Fitting a minibinder to the helices of an HPt domain

A glycine, with no side chain to cover it, leaves an open spot on one helix of the target, an HPt domain-containing protein from Alphaproteobacteria. An 89-residue minibinder lays its third strand across this spot, flanked by its first helix and its first two strands. All structures and binding outcomes here are computational estimates, and none has been measured.

Target sequence: MKVRLSLNQRYGVYLENDPMPHHPSPIDHTHLDNFTGGDKALQDEVIDIFIKNAPNYFAALETSSPQDWRTALHRLKGAARSIGAKPLALLAQTAEKAEPKDYEAHRCALRQEIARLKSTIAR

Starting binder: MKNFKVKEIKVEVEGNIFFLILDIYINGEELSPEFLMPVGKNSKKALKQIRKYAEEDLEEIFDLSNEENKKAFDEIMKEVDKTIDKAAQ

In silico complex, binder last:
């Protein structure tokens, strides 16, 4: 069992409305604001393009090769840091050091964080 | 001892977003870190931050106590700076 919640369960379903704000934000919007000069349309575009590329990052993680695994995570970590997706970047950094027996657990954690990031954007 | 090869350092564009892409080979193994850079009025700040992230990523790959690795690292970062400067124009 990965998730244990107490107070958060009183506020209902997160998938269709709004994620509970007590989690760290998937995106550091101060980072994005600095990155884009306050251009909100550009911020949305950066995130949309990152999400469009997410399947490519995950396709590369479908490997049992430690070298291919490290290569894929260097790519994901850099892209995530670029857009201020700090929780995702930390997960990628941690996964980079994993042994092959733990790769699937790390893929799962990375997928969950990407899904959380997508739900924040709402489209 | 190790064979370092910089195959390509480039910028690709999608909409108003630049991708900084580093294709580096170490003993024939590819490392392709990529970073997203927006086009905009604060691009110089973003380029400094992207350079810093690229530097940190490469420091995790290279043992910089090795003199040959340090020379390769320094050359890669010089090429990153050139590529970023061209993209900022």
């Amino acid at each position: 069992m990965k998730v244990r919640l107490s107070l958060n369960q009183r506020y209902g379903v997160y998938l269709e409305n709004d994620p509970m704000p007590h989690h760290p934000s998937p995106i550091d919007h101060t980072h994005l604001d600095n990155f884009t000069g306050g251009d909100k349309a550009l911020q949305d575009e950066v995130i949309d393009i990152f999400i469009k590329n997410a399947p490519n990052y995950f396709a590369a993680l479908e490997t049992s090769s430690p070298q291919d695994w490290r290569t894929a995570l260097h790519r994901l970590k850099g892209a995530a840091r670029s857009i201020g997706a700090k929780p995702l970047a930390l997960l990628a950094q941690t996964a980079e050091k994993a042994e092959p027996k733990d790769y699937e657990a790390h893929r799962c954690a990375l997928r969950q964080e990407i899904a959380r990031l997508k739900s924040t954007i709402a489209r | 001892m190790k064979n370092f090869k910089v195959k390509e350092i480039k910028v690709e564009v999608e909409g108003n977003i630049f991708f900084l892409i580093l294709d580096i080979y170490i003993n024939g193994e590819e490392l392709s870190p990529e970073f997203l850079m927006p086009v905009g009025k604060n691009s110089k700040k973003a380029l400094k931050q992207i350079r810093k992230y690229a530097e940190e990523d490469l420091e995790e790959i290279f043992d910089l106590s090795n003199e040959e690795n340090k020379k390769a690292f320094d050359e890669i970062m010089k090429e990153v700076d050139k590529t970023i400067d061209k993209a900022a124009q």

Each variant is built on and compared with the reference, the best design so far.

We can call G15N+M37L a loss for predicted binding. Binder Gly15, in a loop, only grazes target Glu45, as binder Met37 does target Phe35. The variant has no reliable modelled pose, so neither substitution can be singled out, and the starting design remains the reference.

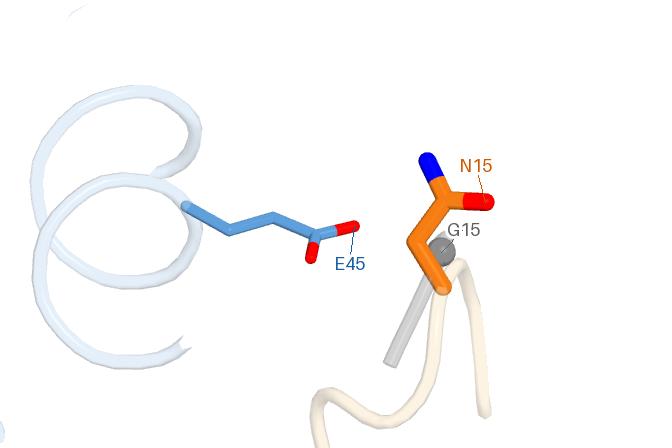
G15N beside target Glu45, with the old side chain gray, the new one orange and target residues blue. In every panel, a dashed line is a polar contact in that particular model; the text follows the consensus of the predictions, so the two can differ.

If N16Y+F35K is engineered into the binder, the target is expected to find it a looser partner. Binder Asn16 hydrogen-bonds to target Glu45, and binder Phe35 covers target Gly78. The variant cannot be placed with confidence, but losing either the amide or the flat ring could be responsible.

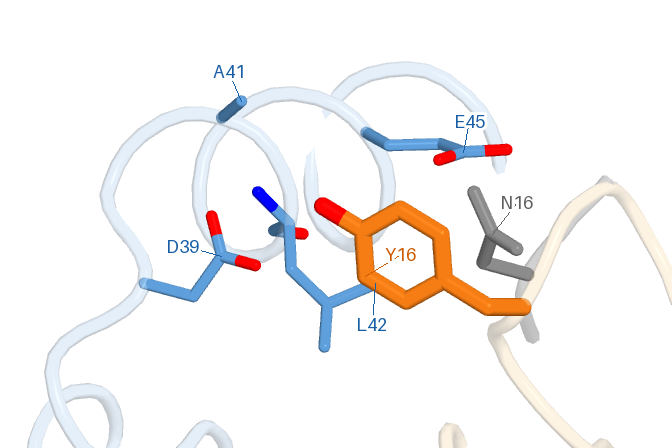
N16Y, laid onto the reference pose, near target Asp39, Ala41, Leu42 and Glu45.

Note that F35Y improves predicted affinity. Binder Tyr35 rests on target Gly78 as phenylalanine does, and its hydroxyl may suit the polar surroundings. No new contact explains the gain, and binder Asp57 even loses a hydrogen bond to target His74. This variant becomes the reference.

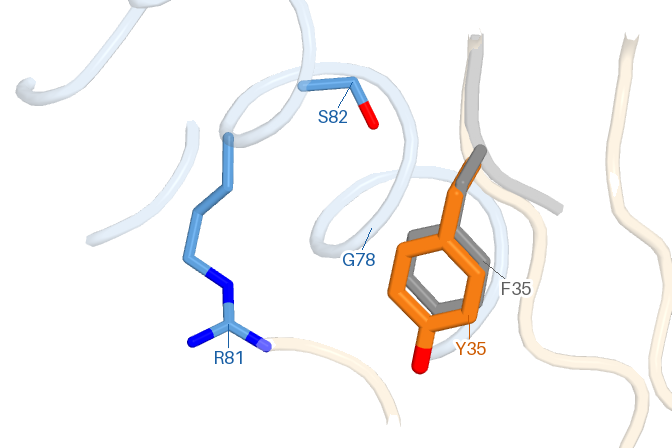
F35Y with target Gly78, Arg81 and Ser82.

It seems from the modelling that the E14Q+P33S variant binds more strongly than the reference. Binder Gln14 keeps contact with target Ile49 and Asn53 but gives up a salt bridge to Lys52. In the third strand, Ser33 hydrogen-bonds to target His74, which proline merely leans against. Binder Ser32 also gains a backbone hydrogen bond with target Arg75, and binder Glu34 settles against target Ala79, perhaps because removing proline frees the strand. Both substitutions are carried forward.

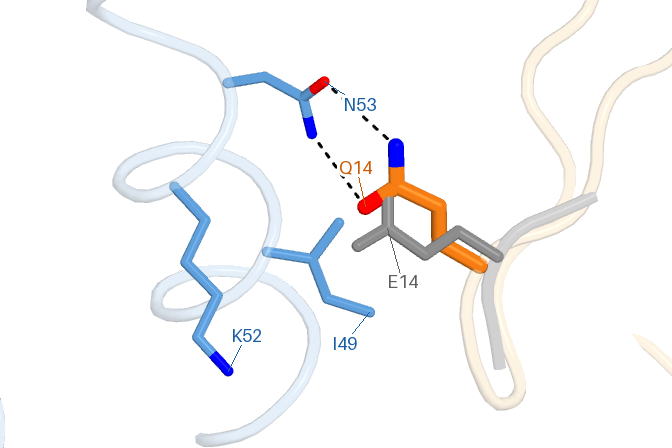
E14Q with target Ile49, Lys52 and Asn53.

After F19I, the binder is predicted to bind much as before. Phe19, in its second strand, lies against target Ile49, whereas the smaller isoleucine only brushes Ile49 and Asn53. Other contacts come and go, and the ring appears dispensable. The reference is unchanged.

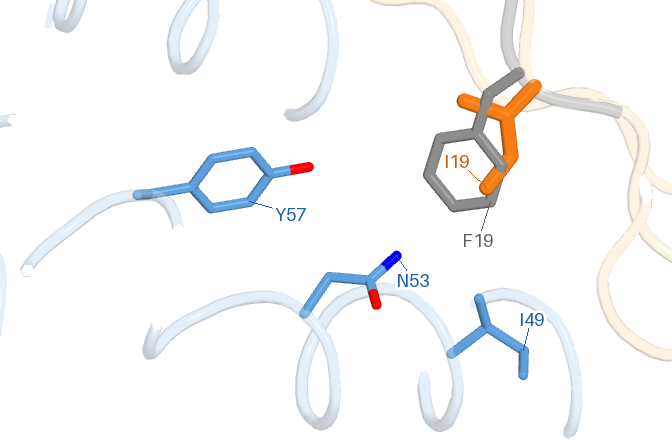
F19I with target Ile49, Asn53 and Tyr57.

What S33H+Y35F does to computed binding is weaken it greatly. Binder His33 still hydrogen-bonds to target His74, but binder Phe35 now scarcely reaches target Gly78, and binder Ile50 loses its packing against target Phe35 and Ser82. Undoing the favorable tyrosine probably contributes, and the bulkier histidine may shift the strand.

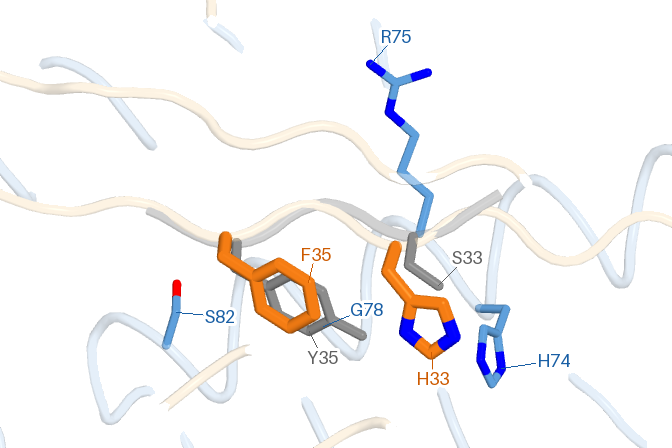
S33H+Y35F with target His74, Arg75, Gly78 and Ser82.

We can call G15V a heavy loss for predicted binding. Binder Gly15 lies just within reach of target Glu45 and Ile49, and with valine no dependable pose emerges. The loop may need backbone angles that favor glycine, or may lack room for a side chain.

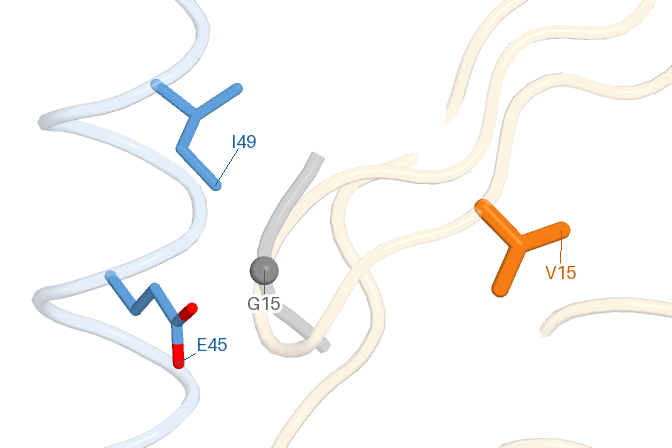
G15V, laid onto the reference pose, near target Glu45 and Ile49.

If N16K+I17F is introduced, the target is expected to find the binder a looser partner. Binder Lys16 keeps the backbone hydrogen bond to target Glu45 but loses the side-chain one, and forms no salt bridge despite its charge. Binder Phe17 adds target Phe35 and Glu45 to the Leu42, Val46 and Ile49 that isoleucine touches. Meanwhile binder Ser32 loses its hydrogen bonds with target Arg75, suggesting that wider contact here costs fit elsewhere.

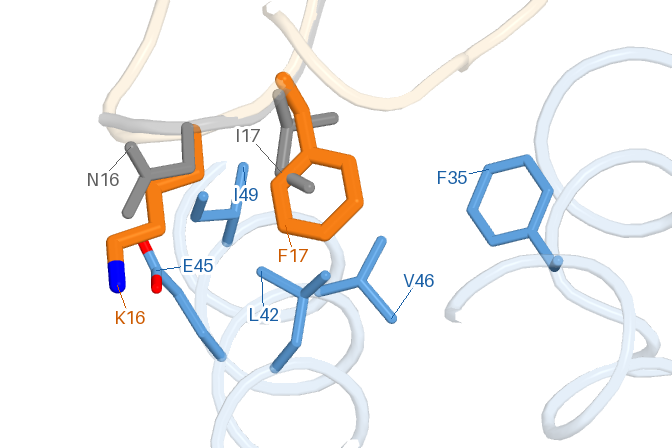
N16K+I17F with target Phe35, Leu42, Glu45, Val46 and Ile49.

Note that P38W+E60L sharply weakens predicted affinity. Binder Pro38 sits against target Phe35 and Leu42, and tryptophan also reaches Thr36 and Val46, but binder Ile50 comes away from target Phe35 and Ser82. In the binder's helix, Leu60 abandons glutamate's light contact with target Lys77 and Arg81. Either a wedging ring or the loss of a complementary charge could be at fault.

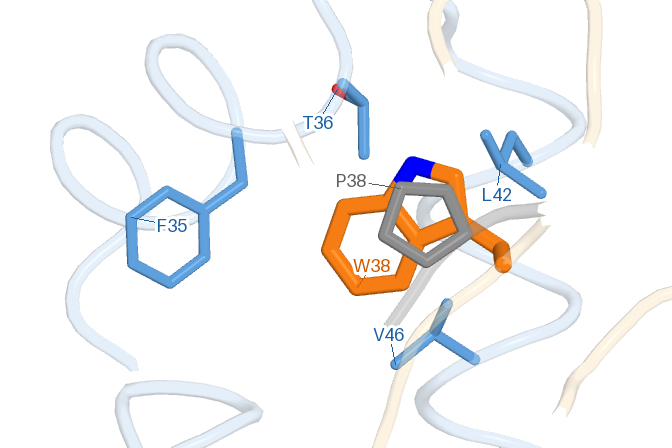
P38W with target Phe35, Thr36, Leu42 and Val46.

It seems from the modelling that the E34K+P38N variant binds far less strongly than the reference. Binder Glu34 hydrogen-bonds to target Tyr57, forms a salt bridge with Arg75 and pairs its backbone with that of Ala79. The variant has no trustworthy pose. Lysine would plausibly repel the arginine, while Asn38 would bring a polar group to the hydrophobic patch that proline covers.

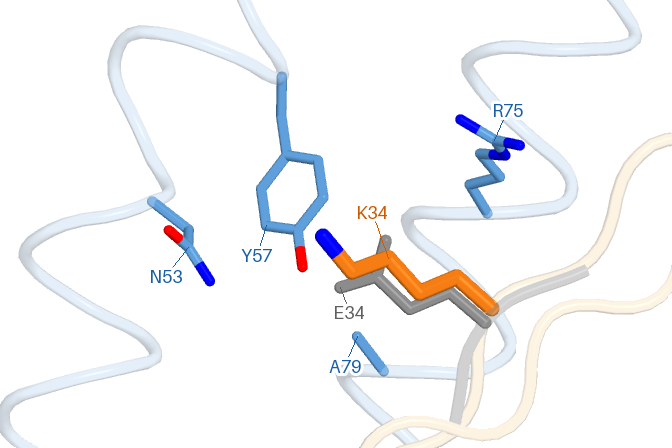
E34K with target Asn53, Tyr57, Arg75 and Ala79.

After M37D+K45N, the binder is predicted to bind much more loosely. Binder Asp37 presses against target Phe35, which methionine only skims, and binder Asn45 loses lysine's faint contact with target Asn34. Binder Ile50 again parts from target Phe35 and Ser82. A carboxylate against a hydrophobic ring may be costly, although its effect is not isolated.

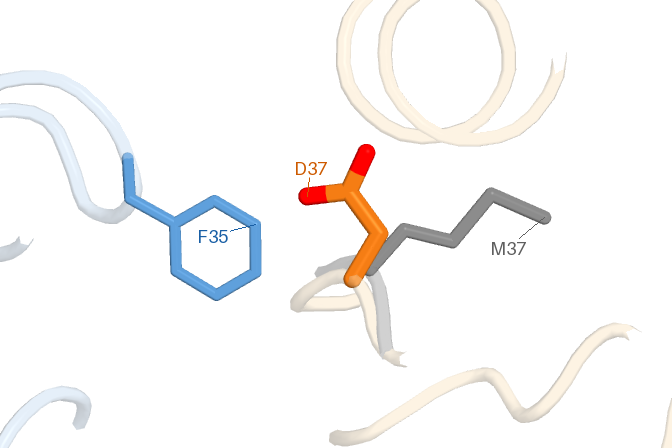
M37D beside target Phe35.

What G15I+I17W does to computed binding is weaken it severely. No convincing pose remains. Tryptophan may be too large for binder Ile17's place against target Leu42, Val46 and Ile49, but the earlier valine result suggests that replacing binder Gly15 could be enough.

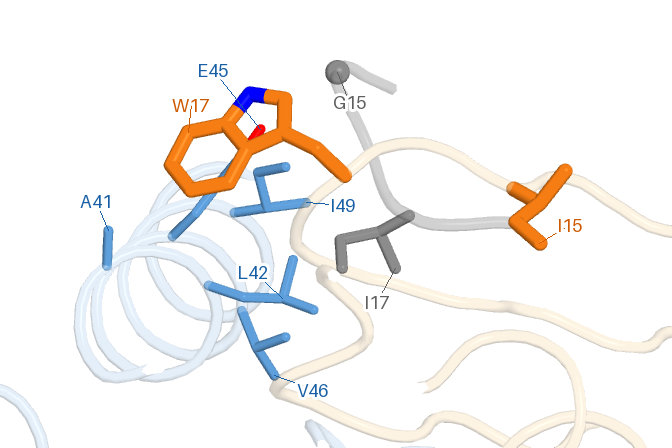
G15I+I17W, laid onto the reference pose, near target Leu42, Glu45, Val46 and Ile49.

We can call Q14E neutral for predicted binding. Either side chain touches target Ile49 and hydrogen-bonds to Asn53, and the reference keeps glutamine. Because this reverses half of E14Q+P33S at no clear cost, P33S probably supplies that pair's gain.

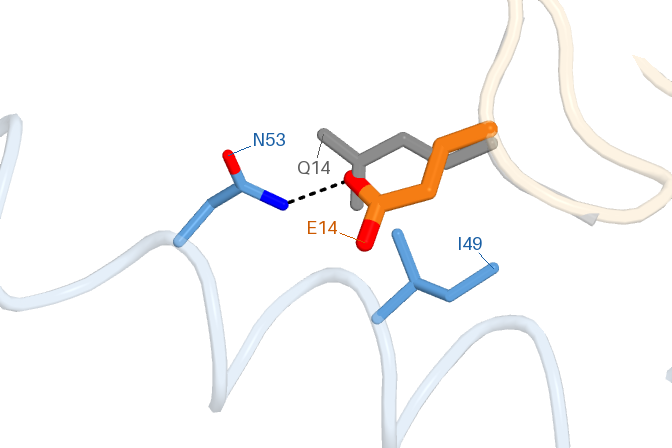
Q14E with target Ile49 and Asn53.

If F19L+M37Q is engineered into the binder, the target is expected to find it a tighter partner. Binder Leu19 makes lighter contact with target Ile49 than phenylalanine does, while binder Gln37 lies more fully against target Phe35 than methionine. Binder Glu30 and Pro38 gain packing against target Thr71 and Thr36, respectively, although binder Ala46 and Ile50 leave target Phe35 and binder Gln14 loses its hydrogen bond. A neutral amide may suit the ring better than aspartate does, but the credit cannot be divided. This variant becomes the reference.

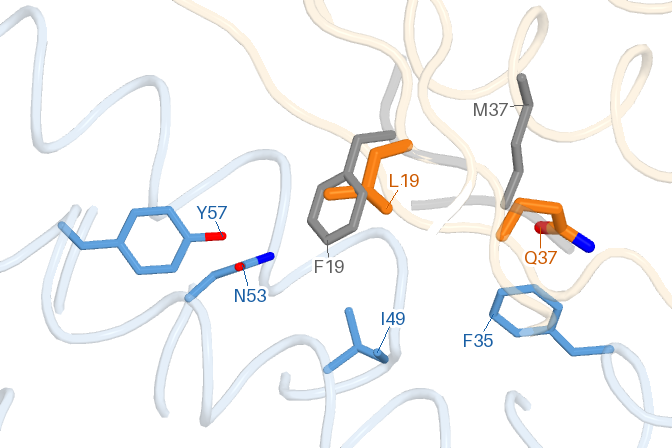
F19L+M37Q with target Phe35, Ile49, Asn53 and Tyr57.

Note that E29F greatly weakens predicted affinity. Binder Glu29, early in the third strand, touches target Gln67 and forms a salt bridge with Arg70. Phenylalanine keeps only the Gln67 contact. The lost charge pair is the likely cause, and a new one between binder Asp23 and target Arg75 does not make up for it.

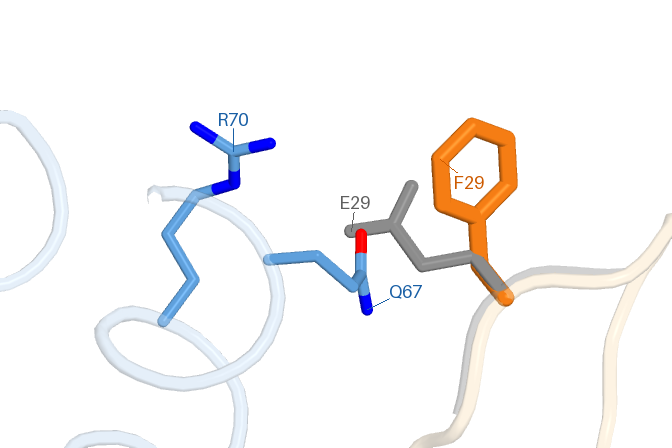
E29F with target Gln67 and Arg70.

It seems from the modelling that the E29D+E34F variant binds far less strongly than the reference. Binder Asp29 hydrogen-bonds to target Gln67 but appears too short to bridge to Arg70. Binder Phe34 lies against target Asn53, Tyr57, Arg75 and Ala79 without glutamate's hydrogen bonds or salt bridge. Packing is apparently a poor replacement for these polar links.

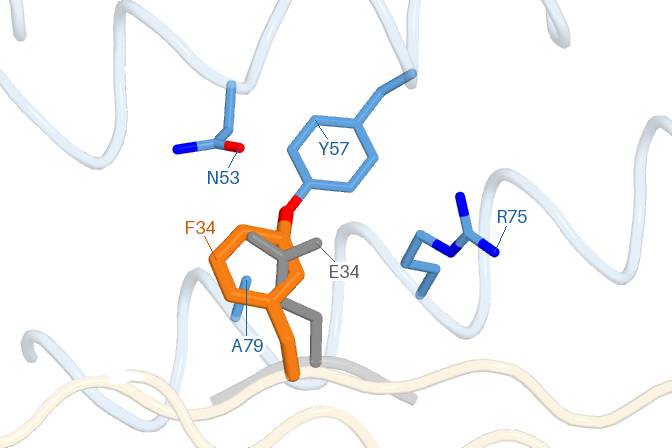
E34F with target Asn53, Tyr57, Arg75 and Ala79.

The best design overall carries E14Q+F19L+P33S+F35Y+M37Q. It is predicted to bind far better than the starting binder, and its interface is modelled with confidence.

Final binder: MKNFKVKEIKVEVQGNIFLLILDIYINGEELSSEYLQPVGKNSKKALKQIRKYAEEDLEEIFDLSNEENKKAFDEIMKEVDKTIDKAAQ

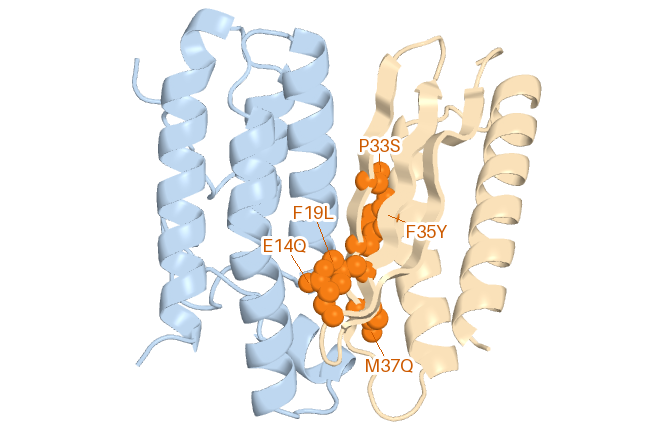
The final complex, with the target pale blue, the binder pale orange and side chains that differ from the start as orange spheres.

Against this target, the predictions favor a binder whose third strand carries the interface. They prefer glutamates at binder positions 29 and 34 to meet target Arg70 and Arg75, a small hydrogen-bonding residue at 33 beside target His74, and tyrosine at 35 over target Gly78. Binder Leu36, never varied, covers target Phe50, Ala79 and Ile83, and the best design follows it with a neutral side chain at 37 and compact proline at 38. Near target Glu45 and Ile49, the favored binder residues are Gly15, Asn16 and Ile17, while positions 14 and 19 tolerate conservative changes. The predictions argue against replacing the loop glycine or removing the salt-bridging glutamates. Less certainly, since the evidence comes from paired substitutions, they also disfavor large rings at binder positions 17, 33 and 38 and a negative charge against target Phe35.